User: Which surface of the phage gp6-like head-tail connector protein does this nanobody cover?

Target: MDTQEVKDILGITNSKHDFYIQTSIPLFIEFIQEYSNNTFTDENGNVVLKGGAKIALAKMIEYNMNKSGQSSRSFGEVSYSYDTDFPQSILKLLQPYLRIKV

Starting nanobody: EVQLVESGGGLVQPGRSLTLSCAASGFSVSTALMTWYRQAPGKQRELVAFIYKTYSDEADSVKGRFTISRDNAKNSIYLQMNSLRPEDTALYYCAAFIISRERGKSIREYWGQGTQVTVSS

Folding the sequences together gives this model.
Amino acid sequence: MDTQEVKDILGITNSKHDFYIQTSIPLFIEFIQEYSNNTFTDENGNVVLKGGAKIALAKMIEYNMNKSGQSSRSFGEVSYSYDTDFPQSILKLLQPYLRIKV
Amino acid sequence: EVQLVESGGGLVQPGRSLTLSCAASGFSVSTALMTWYRQAPGKQRELVAFIYKTYSDEADSVKGRFTISRDNAKNSIYLQMNSLRPEDTALYYCAAFIISRERGKSIREYWGQGTQVTVSS
Repeated sequence: MDTQEVKDILGITNSKHDFYIQTSIPLFIEFIQEYSNNTFTDENGNVVLKGGAKIALAKMIEYNMNKSGQSSRSFGEVSYSYDTDFPQSILKLLQPYLRIKV
Repeated sequence: EVQLVESGGGLVQPGRSLTLSCAASGFSVSTALMTWYRQAPGKQRELVAFIYKTYSDEADSVKGRFTISRDNAKNSIYLQMNSLRPEDTALYYCAAFIISRERGKSIREYWGQGTQVTVSS
């Protein structure tokens, strides 16, 4: 999953946040893998997000972009955030992919 | 105890180069999202570059001039800054973001104190 796919899911048409999105993708993919206990890998070892997991990634990035766009954070400055206090509307998208450790 | 210590800042003339260093302790830079941010006076903090696993890149505002790199043996990251301009004047911060494997899953963030870069005639 790349920056353009995230932008397409979120309906973003400008390039204002491209670098934040690019930076965030590998980090939140690893978070999704850890959260779900699911590697999302095909038989060749490639990471392939499907359906709701793709949407969850995009919404996790959107969630943190909205927090970064609010200049009311500490110190009166805007910084990109990587918070993981995601609402259930995002986390429920991962329910079909949760795996039990065996 | 996690620590990030930046160095290499200074006063330089436009068109010159600097290399910033960030020495990490208390974690491995090979497993963290490592970043450079900068903040100019009166401006918002800006993400400049990142390196994470096999992925790295620089922001469009500095692309082609700045390059991030990592040395796992020295547990350090670097920012090579070429063709410096007055608008690159800022306090540059190293930051690390680490996925906790503990219950609740979180991302811990750590910041250095910053190193000043001033580009002026």

Advisor: It covers a helical face running from target Phe19 to Tyr35, where hydrophobic side chains sit beside the acidic Glu30 and Glu34, and a neighboring loop around Tyr82. The structures and binding effects discussed here are all computed, not measured. Numbering is sequential along each chain and follows no antibody scheme. Mutations are always in the binder, and each mutant is built on and compared with the incumbent, the best design so far.

User: What does Lys105→Arg in CDR3 do?

Advisor: The modelled interface improves, and this mutant becomes the incumbent. Like lysine, arginine lies against target Phe31 and Glu34 and hydrogen-bonds through its backbone to Thr84. It adds a hydrogen bond to the backbone of Glu34, so the reach of its guanidinium group may explain the gain.

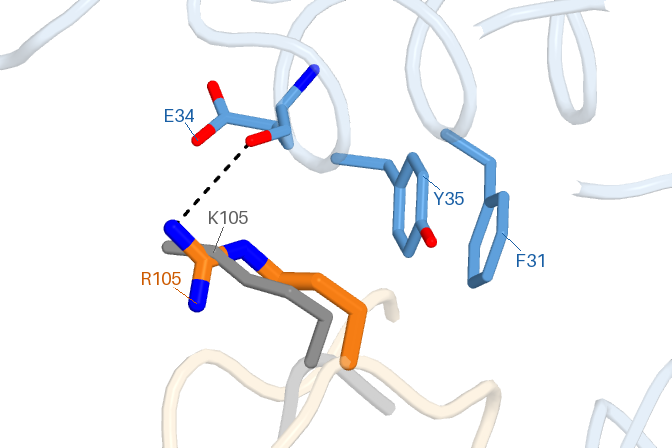
Lys105→Arg is shown with the old side chain gray, the new one orange, and target Phe31, Glu34 and Tyr35 blue. The close-ups each come from a single predicted structure, whose polar contacts are dashed; the description keeps to bonds found in a majority of the models.

User: And Phe97→Trp, also in CDR3?

Advisor: It is predicted to be neutral, so the incumbent stays. Phenylalanine rests on target Tyr82, whereas tryptophan only grazes Leu27, and binder Arg105 loses its backbone bond to target Thr84. The contacts do not show why these losses are tolerated.

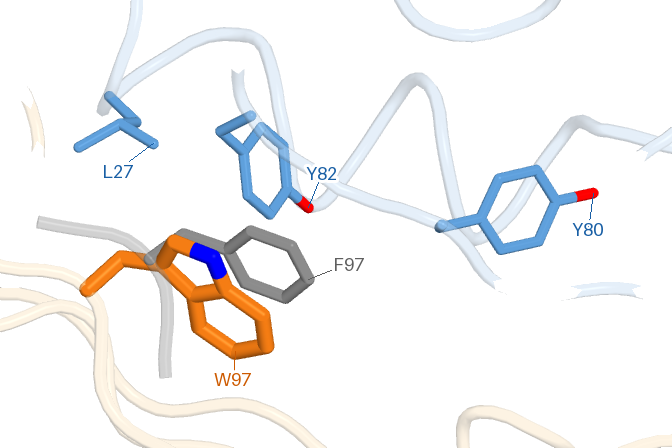
Phe97→Trp is shown with target Leu27, Tyr80 and Tyr82.

User: How about Ile99→Ser + Glu109→Gln in the same loop?

Advisor: This is a far poorer predicted binder, with no reliable placement on the target. Ile99 sits against target Leu27, Glu30 and Phe31, while binder Glu109 merely brushes target Tyr80. Losing isoleucine's hydrophobic bulk seems the likelier cause, but the pair does not separate the two effects.

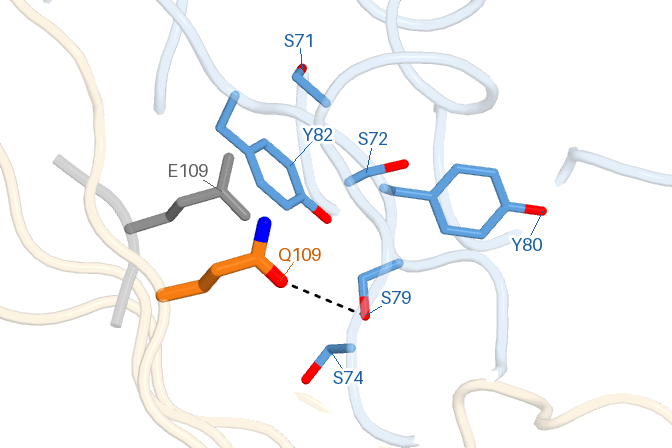
Glu109→Gln is shown with target residues including Ser79, Tyr80 and Tyr82.

User: What happens with Asp57→Met in CDR2?

Advisor: It is expected to hurt badly. Aspartate lies against target Gln22 and hydrogen-bonds to it, but the mutant has no dependable binding pose. A longer, nonpolar side chain may fit poorly beside that polar residue.

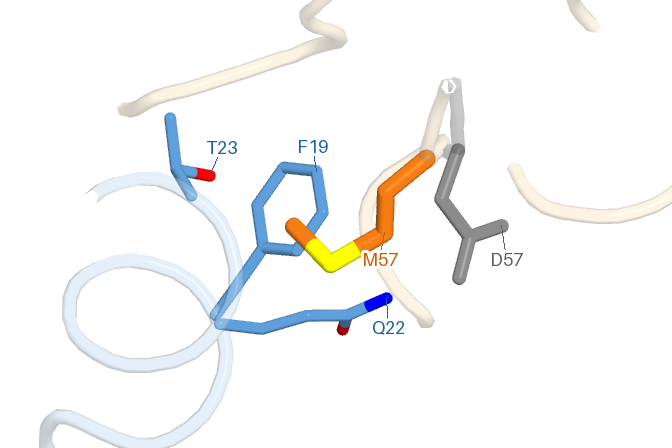
Asp57→Met is overlaid on the earlier design's pose, near target Phe19, Gln22 and Thr23.

User: What about Glu109→Gly?

Advisor: That is predicted to be beneficial, and it joins Arg105 in the new incumbent. Where glutamate brushes target Tyr80, glycine lightly touches Ser79, Tyr80 and Ser81, and the binder's framework Trp111 now settles against Tyr80. Removing a charged side chain and freeing the backbone may let this target loop come closer.

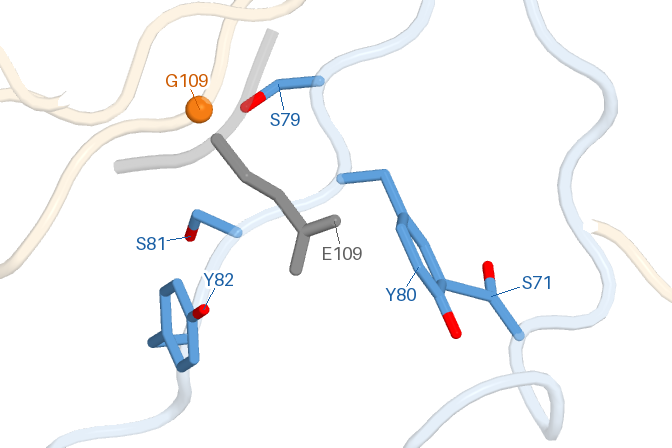
Glu109→Gly is shown with target Ser71, Ser79, Tyr80, Ser81 and Tyr82.

User: How does Lys53→Tyr + Ile107→Leu fare?

Advisor: The pair is predicted to be severely damaging, leaving the pose uncertain. In the incumbent, CDR2 Lys53 forms a salt bridge with target Glu30, and CDR3 Ile107 nestles among target Leu27, Phe28, Phe31, Tyr82 and Thr84. Tyrosine lacks the charge and leucine branches differently, so either change could be responsible.

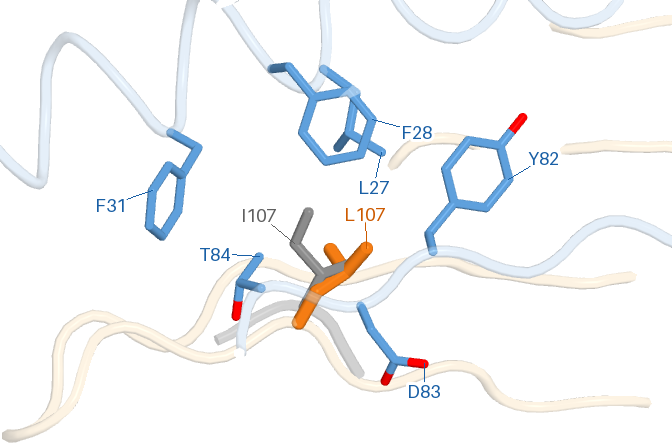
Ile107→Leu is shown with target Leu27, Phe28, Phe31, Tyr82 and Thr84.

User: And Ile99→Thr alone?

Advisor: The modelled interface deteriorates sharply, and no trustworthy pose emerges. Threonine keeps isoleucine's branching but is smaller and carries a hydroxyl. The patch formed by target Leu27, Glu30 and Phe31 therefore appears to need a fuller nonpolar partner.

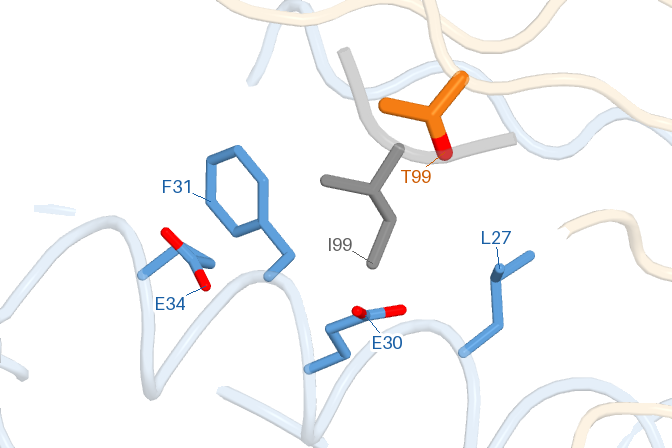
Ile99→Thr is shown with target Leu27, Glu30, Phe31 and Glu34.

User: What does Tyr55→Ala in CDR2 do?

Advisor: It is predicted to be tolerated, with no clear gain, so the incumbent keeps tyrosine. The ring leans on target Pro26, while alanine makes no lasting contact. Elsewhere, binder Leu33 picks up target Tyr82. The ring at position 55 appears dispensable.

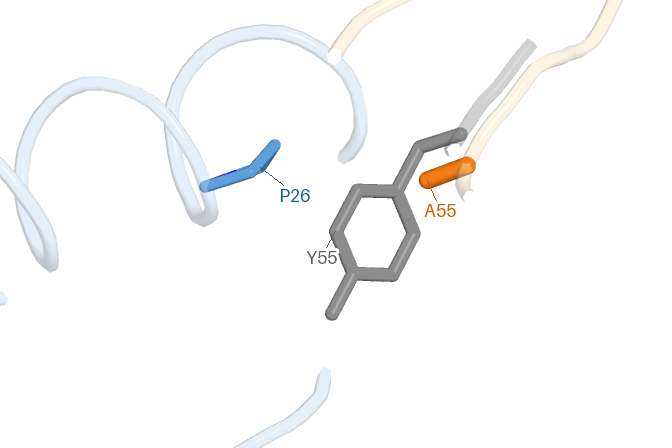
Tyr55→Ala is shown beside target Pro26.

User: What about Leu33→Trp in CDR1?

Advisor: This mutant is a much poorer predicted binder. Leucine touches target Thr23 and Leu27, and tryptophan keeps only Leu27. Binder Phe50 also loses target Gln22, and binder Arg105 loses its packing against target Glu34 and its backbone bond to Thr84. Such scattered losses suggest that the bulky ring shifts how the nanobody sits.

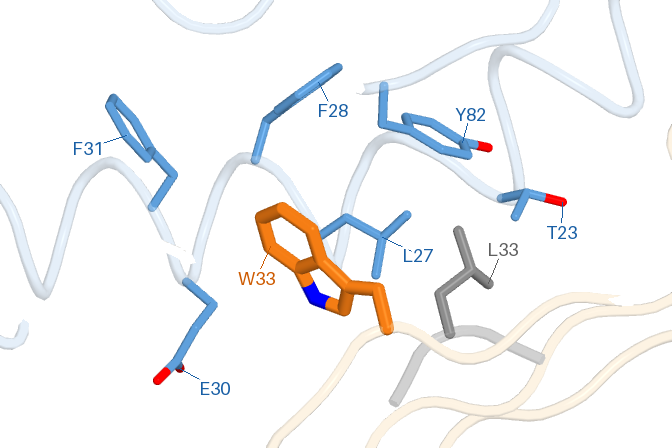
Leu33→Trp is shown with target residues including Thr23, Leu27 and Tyr82.

User: And Tyr52→Thr + Arg108→Gln?

Advisor: Together they are predicted to be strongly deleterious, with no convincing bound arrangement. CDR2 Tyr52 covers target Pro26 and Leu27 and hydrogen-bonds to Glu30, whereas CDR3 Arg108 only skims target Ser81. Threonine is probably too short to do both of tyrosine's jobs, though neither mutation is isolated.

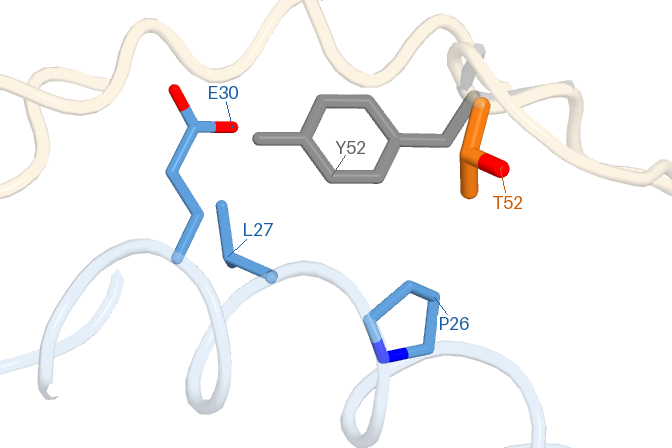
Tyr52→Thr is overlaid on the earlier design's pose, near target Pro26, Leu27 and Glu30.

User: How does Lys53→Arg + Phe97→Leu compare?

Advisor: It is expected to hurt greatly, and the mutant cannot be placed with confidence. Arginine keeps the charge that pairs with target Glu30 but changes its geometry, while leucine removes the aromatic ring that meets target Tyr82. Either or both may matter.

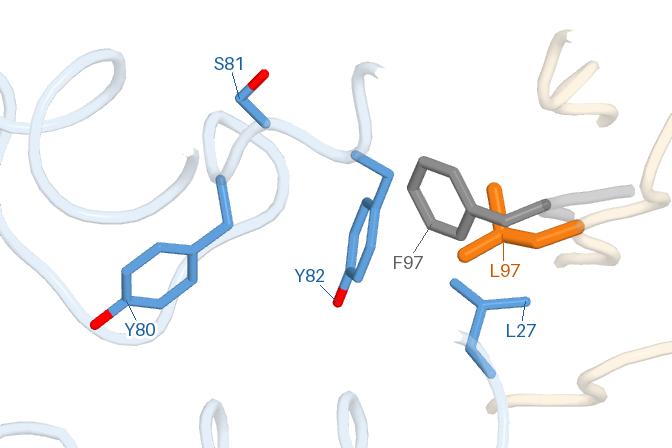
Phe97→Leu is shown with target Leu27, Tyr80, Ser81 and Tyr82.

User: What happens with Ile107→Thr?

Advisor: The mutation is predicted to be highly damaging, and the pose is unresolved. Isoleucine bridges the target's helical Leu27, Phe28 and Phe31 and its loop residues Tyr82 and Thr84. A smaller, polar side chain would probably underfill this mostly hydrophobic hollow and bury a hydroxyl there.

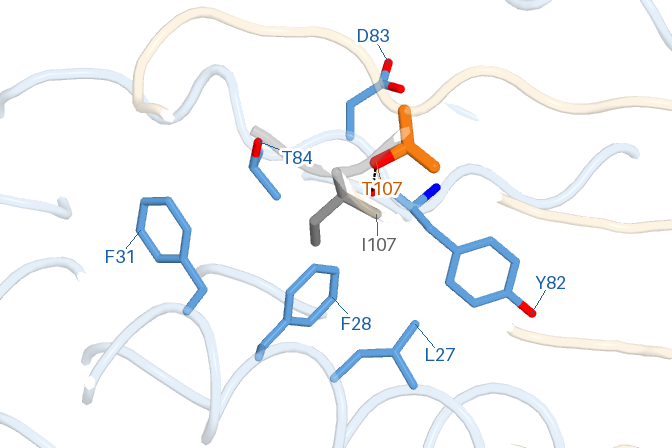
Ile107→Thr is shown with target Leu27, Phe28, Phe31, Tyr82 and Thr84.

User: And Asp57→Ser + Arg105→Pro?

Advisor: This is a better predicted binder and becomes the incumbent, with Gly109 retained. Serine gives up aspartate's hydrogen bond to target Gln22 and only grazes that residue and Phe19. Proline keeps arginine's packing against target Phe31, Glu34 and Tyr35 but loses the hydrogen bonds to Glu34 and Thr84.

In the previous incumbent, binder Arg105 and Arg101 both lie near the positively charged target Lys101, and both encounters now disappear. Binder Arg101 gains a salt bridge to target Glu30, and binder Leu33 gains contact with target Tyr82. Less repulsion and a stiffer CDR3 may outweigh the lost bonds, but neither mutation can be credited alone.

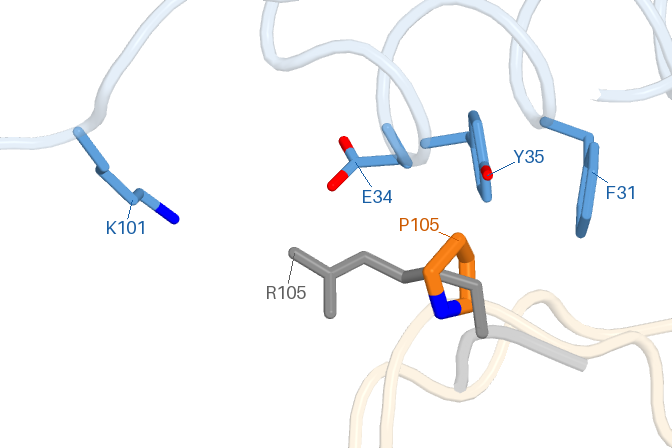
Arg105→Pro is shown with target Phe31, Glu34, Tyr35 and Lys101.

User: What does Phe97→Val do?

Advisor: The modelled interface deteriorates greatly. Valine still meets target Tyr82 and adds Leu27, while binder Ile107 trades packing against target Thr84 for a backbone hydrogen bond to it and contact with Phe86. These contacts do not explain the drop. Since tryptophan is tolerated in an earlier incumbent, a large aromatic ring may be what counts.

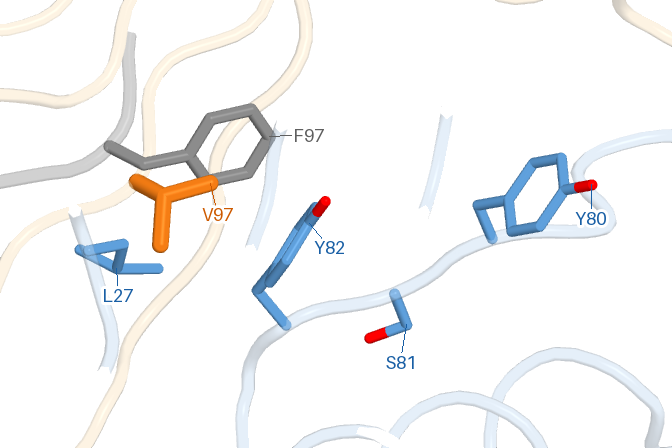
Phe97→Val is shown with target Leu27, Tyr80, Ser81 and Tyr82.

User: How about Leu33→Phe?

Advisor: It is predicted to be very deleterious. Phenylalanine keeps target Thr23 and Leu27 but loses Tyr82. Although binder Ile99 gains target Glu34, CDR2 loosens: Tyr52 leaves target Leu27, Lys53 loses its salt bridge, and Tyr55 leaves target Pro26. Like tryptophan, this ring seems too bulky here.

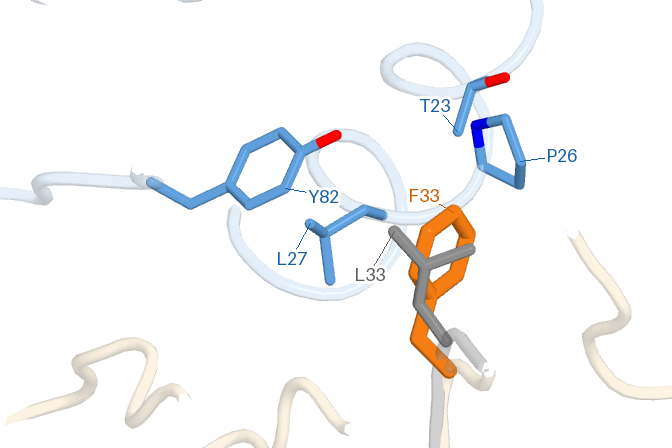
Leu33→Phe is shown with target Thr23, Pro26, Leu27 and Tyr82.

User: And Pro105→Gly?

Advisor: That is expected to hurt. Proline rests against target Phe31, Glu34 and Tyr35, whereas glycine makes only glancing contact with Phe31 and Thr84. Lysine, arginine and proline all offer a hydrocarbon surface that glycine lacks, and extra flexibility may add to the cost.

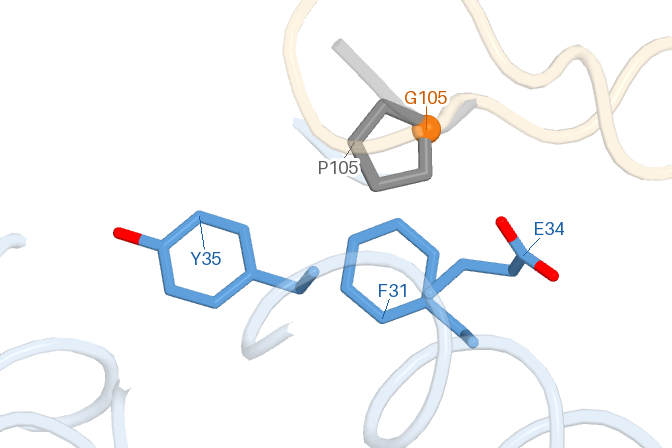
Pro105→Gly is shown with target Phe31, Glu34 and Tyr35.

User: What about Tyr55→Phe + Ile99→Phe?

Advisor: The mutant is a poorer predicted binder. Position 55 still meets target Pro26, and position 99 still meets target Leu27, Glu30 and Phe31, but binder Ile107 loses target Tyr82. Because position 55 tolerates alanine, crowding by Phe99 is a plausible cause, though it is not isolated.

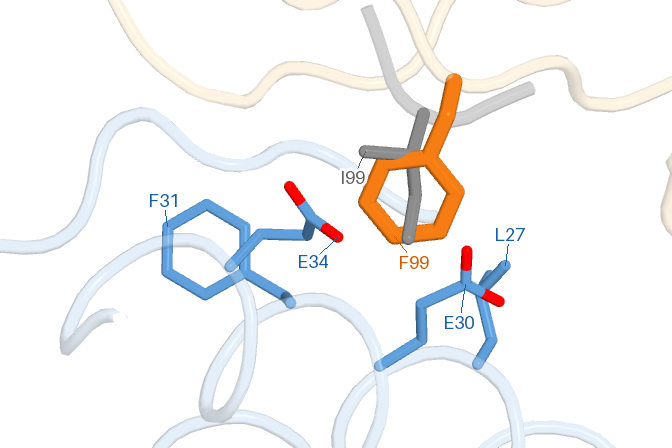
Ile99→Phe is shown with target Leu27, Glu30, Phe31 and Glu34.

User: Which design is best overall?

Advisor: The incumbent carrying Asp57→Ser + Lys105→Pro + Glu109→Gly relative to the start. It is a far better predicted binder than the starting nanobody, and its interface is modelled with confidence.

Its sequence: EVQLVESGGGLVQPGRSLTLSCAASGFSVSTALMTWYRQAPGKQRELVAFIYKTYSSEADSVKGRFTISRDNAKNSIYLQMNSLRPEDTALYYCAAFIISRERGPSIRGYWGQGTQVTVSS

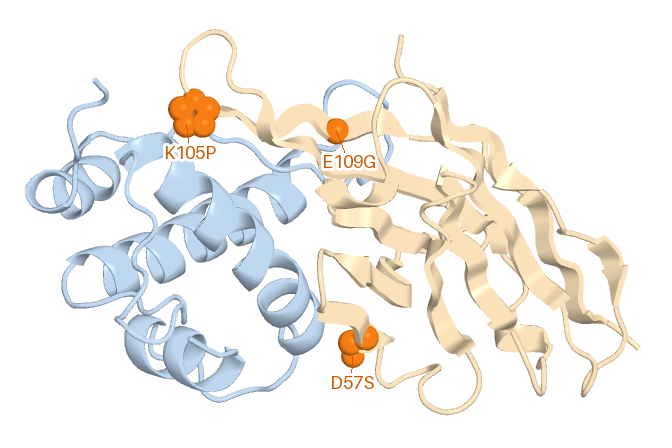
The whole final complex is shown with the target pale blue, the binder pale orange, and side chains that differ from the start as orange spheres.

User: What does this target want from a binder?

Advisor: The predictions favor a closely fitted hydrophobic center over target Leu27, Phe31 and Tyr82: isoleucine at binder positions 99 and 107, leucine at 33 and an aromatic ring at 97. Beside it, binder Tyr52 hydrogen-bonds to target Glu30, while binder Lys53 and Arg101 supply positive charge to the acidic patch, although no single mutation tests those roles. Binder Leu47, Phe50 and Ala59 cover target Phe19, and framework Tyr37, Arg45 and Trp111 meet target Tyr80.

Around that center, the predictions favor glycine at binder position 109 and proline at 105 together with serine at 57, while 55 is permissive. They argue against threonine at 99 or 107, aromatic bulk at 33, valine at 97, methionine at 57 and glycine at 105. More tentatively, they favor keeping positive charge away from target Lys101.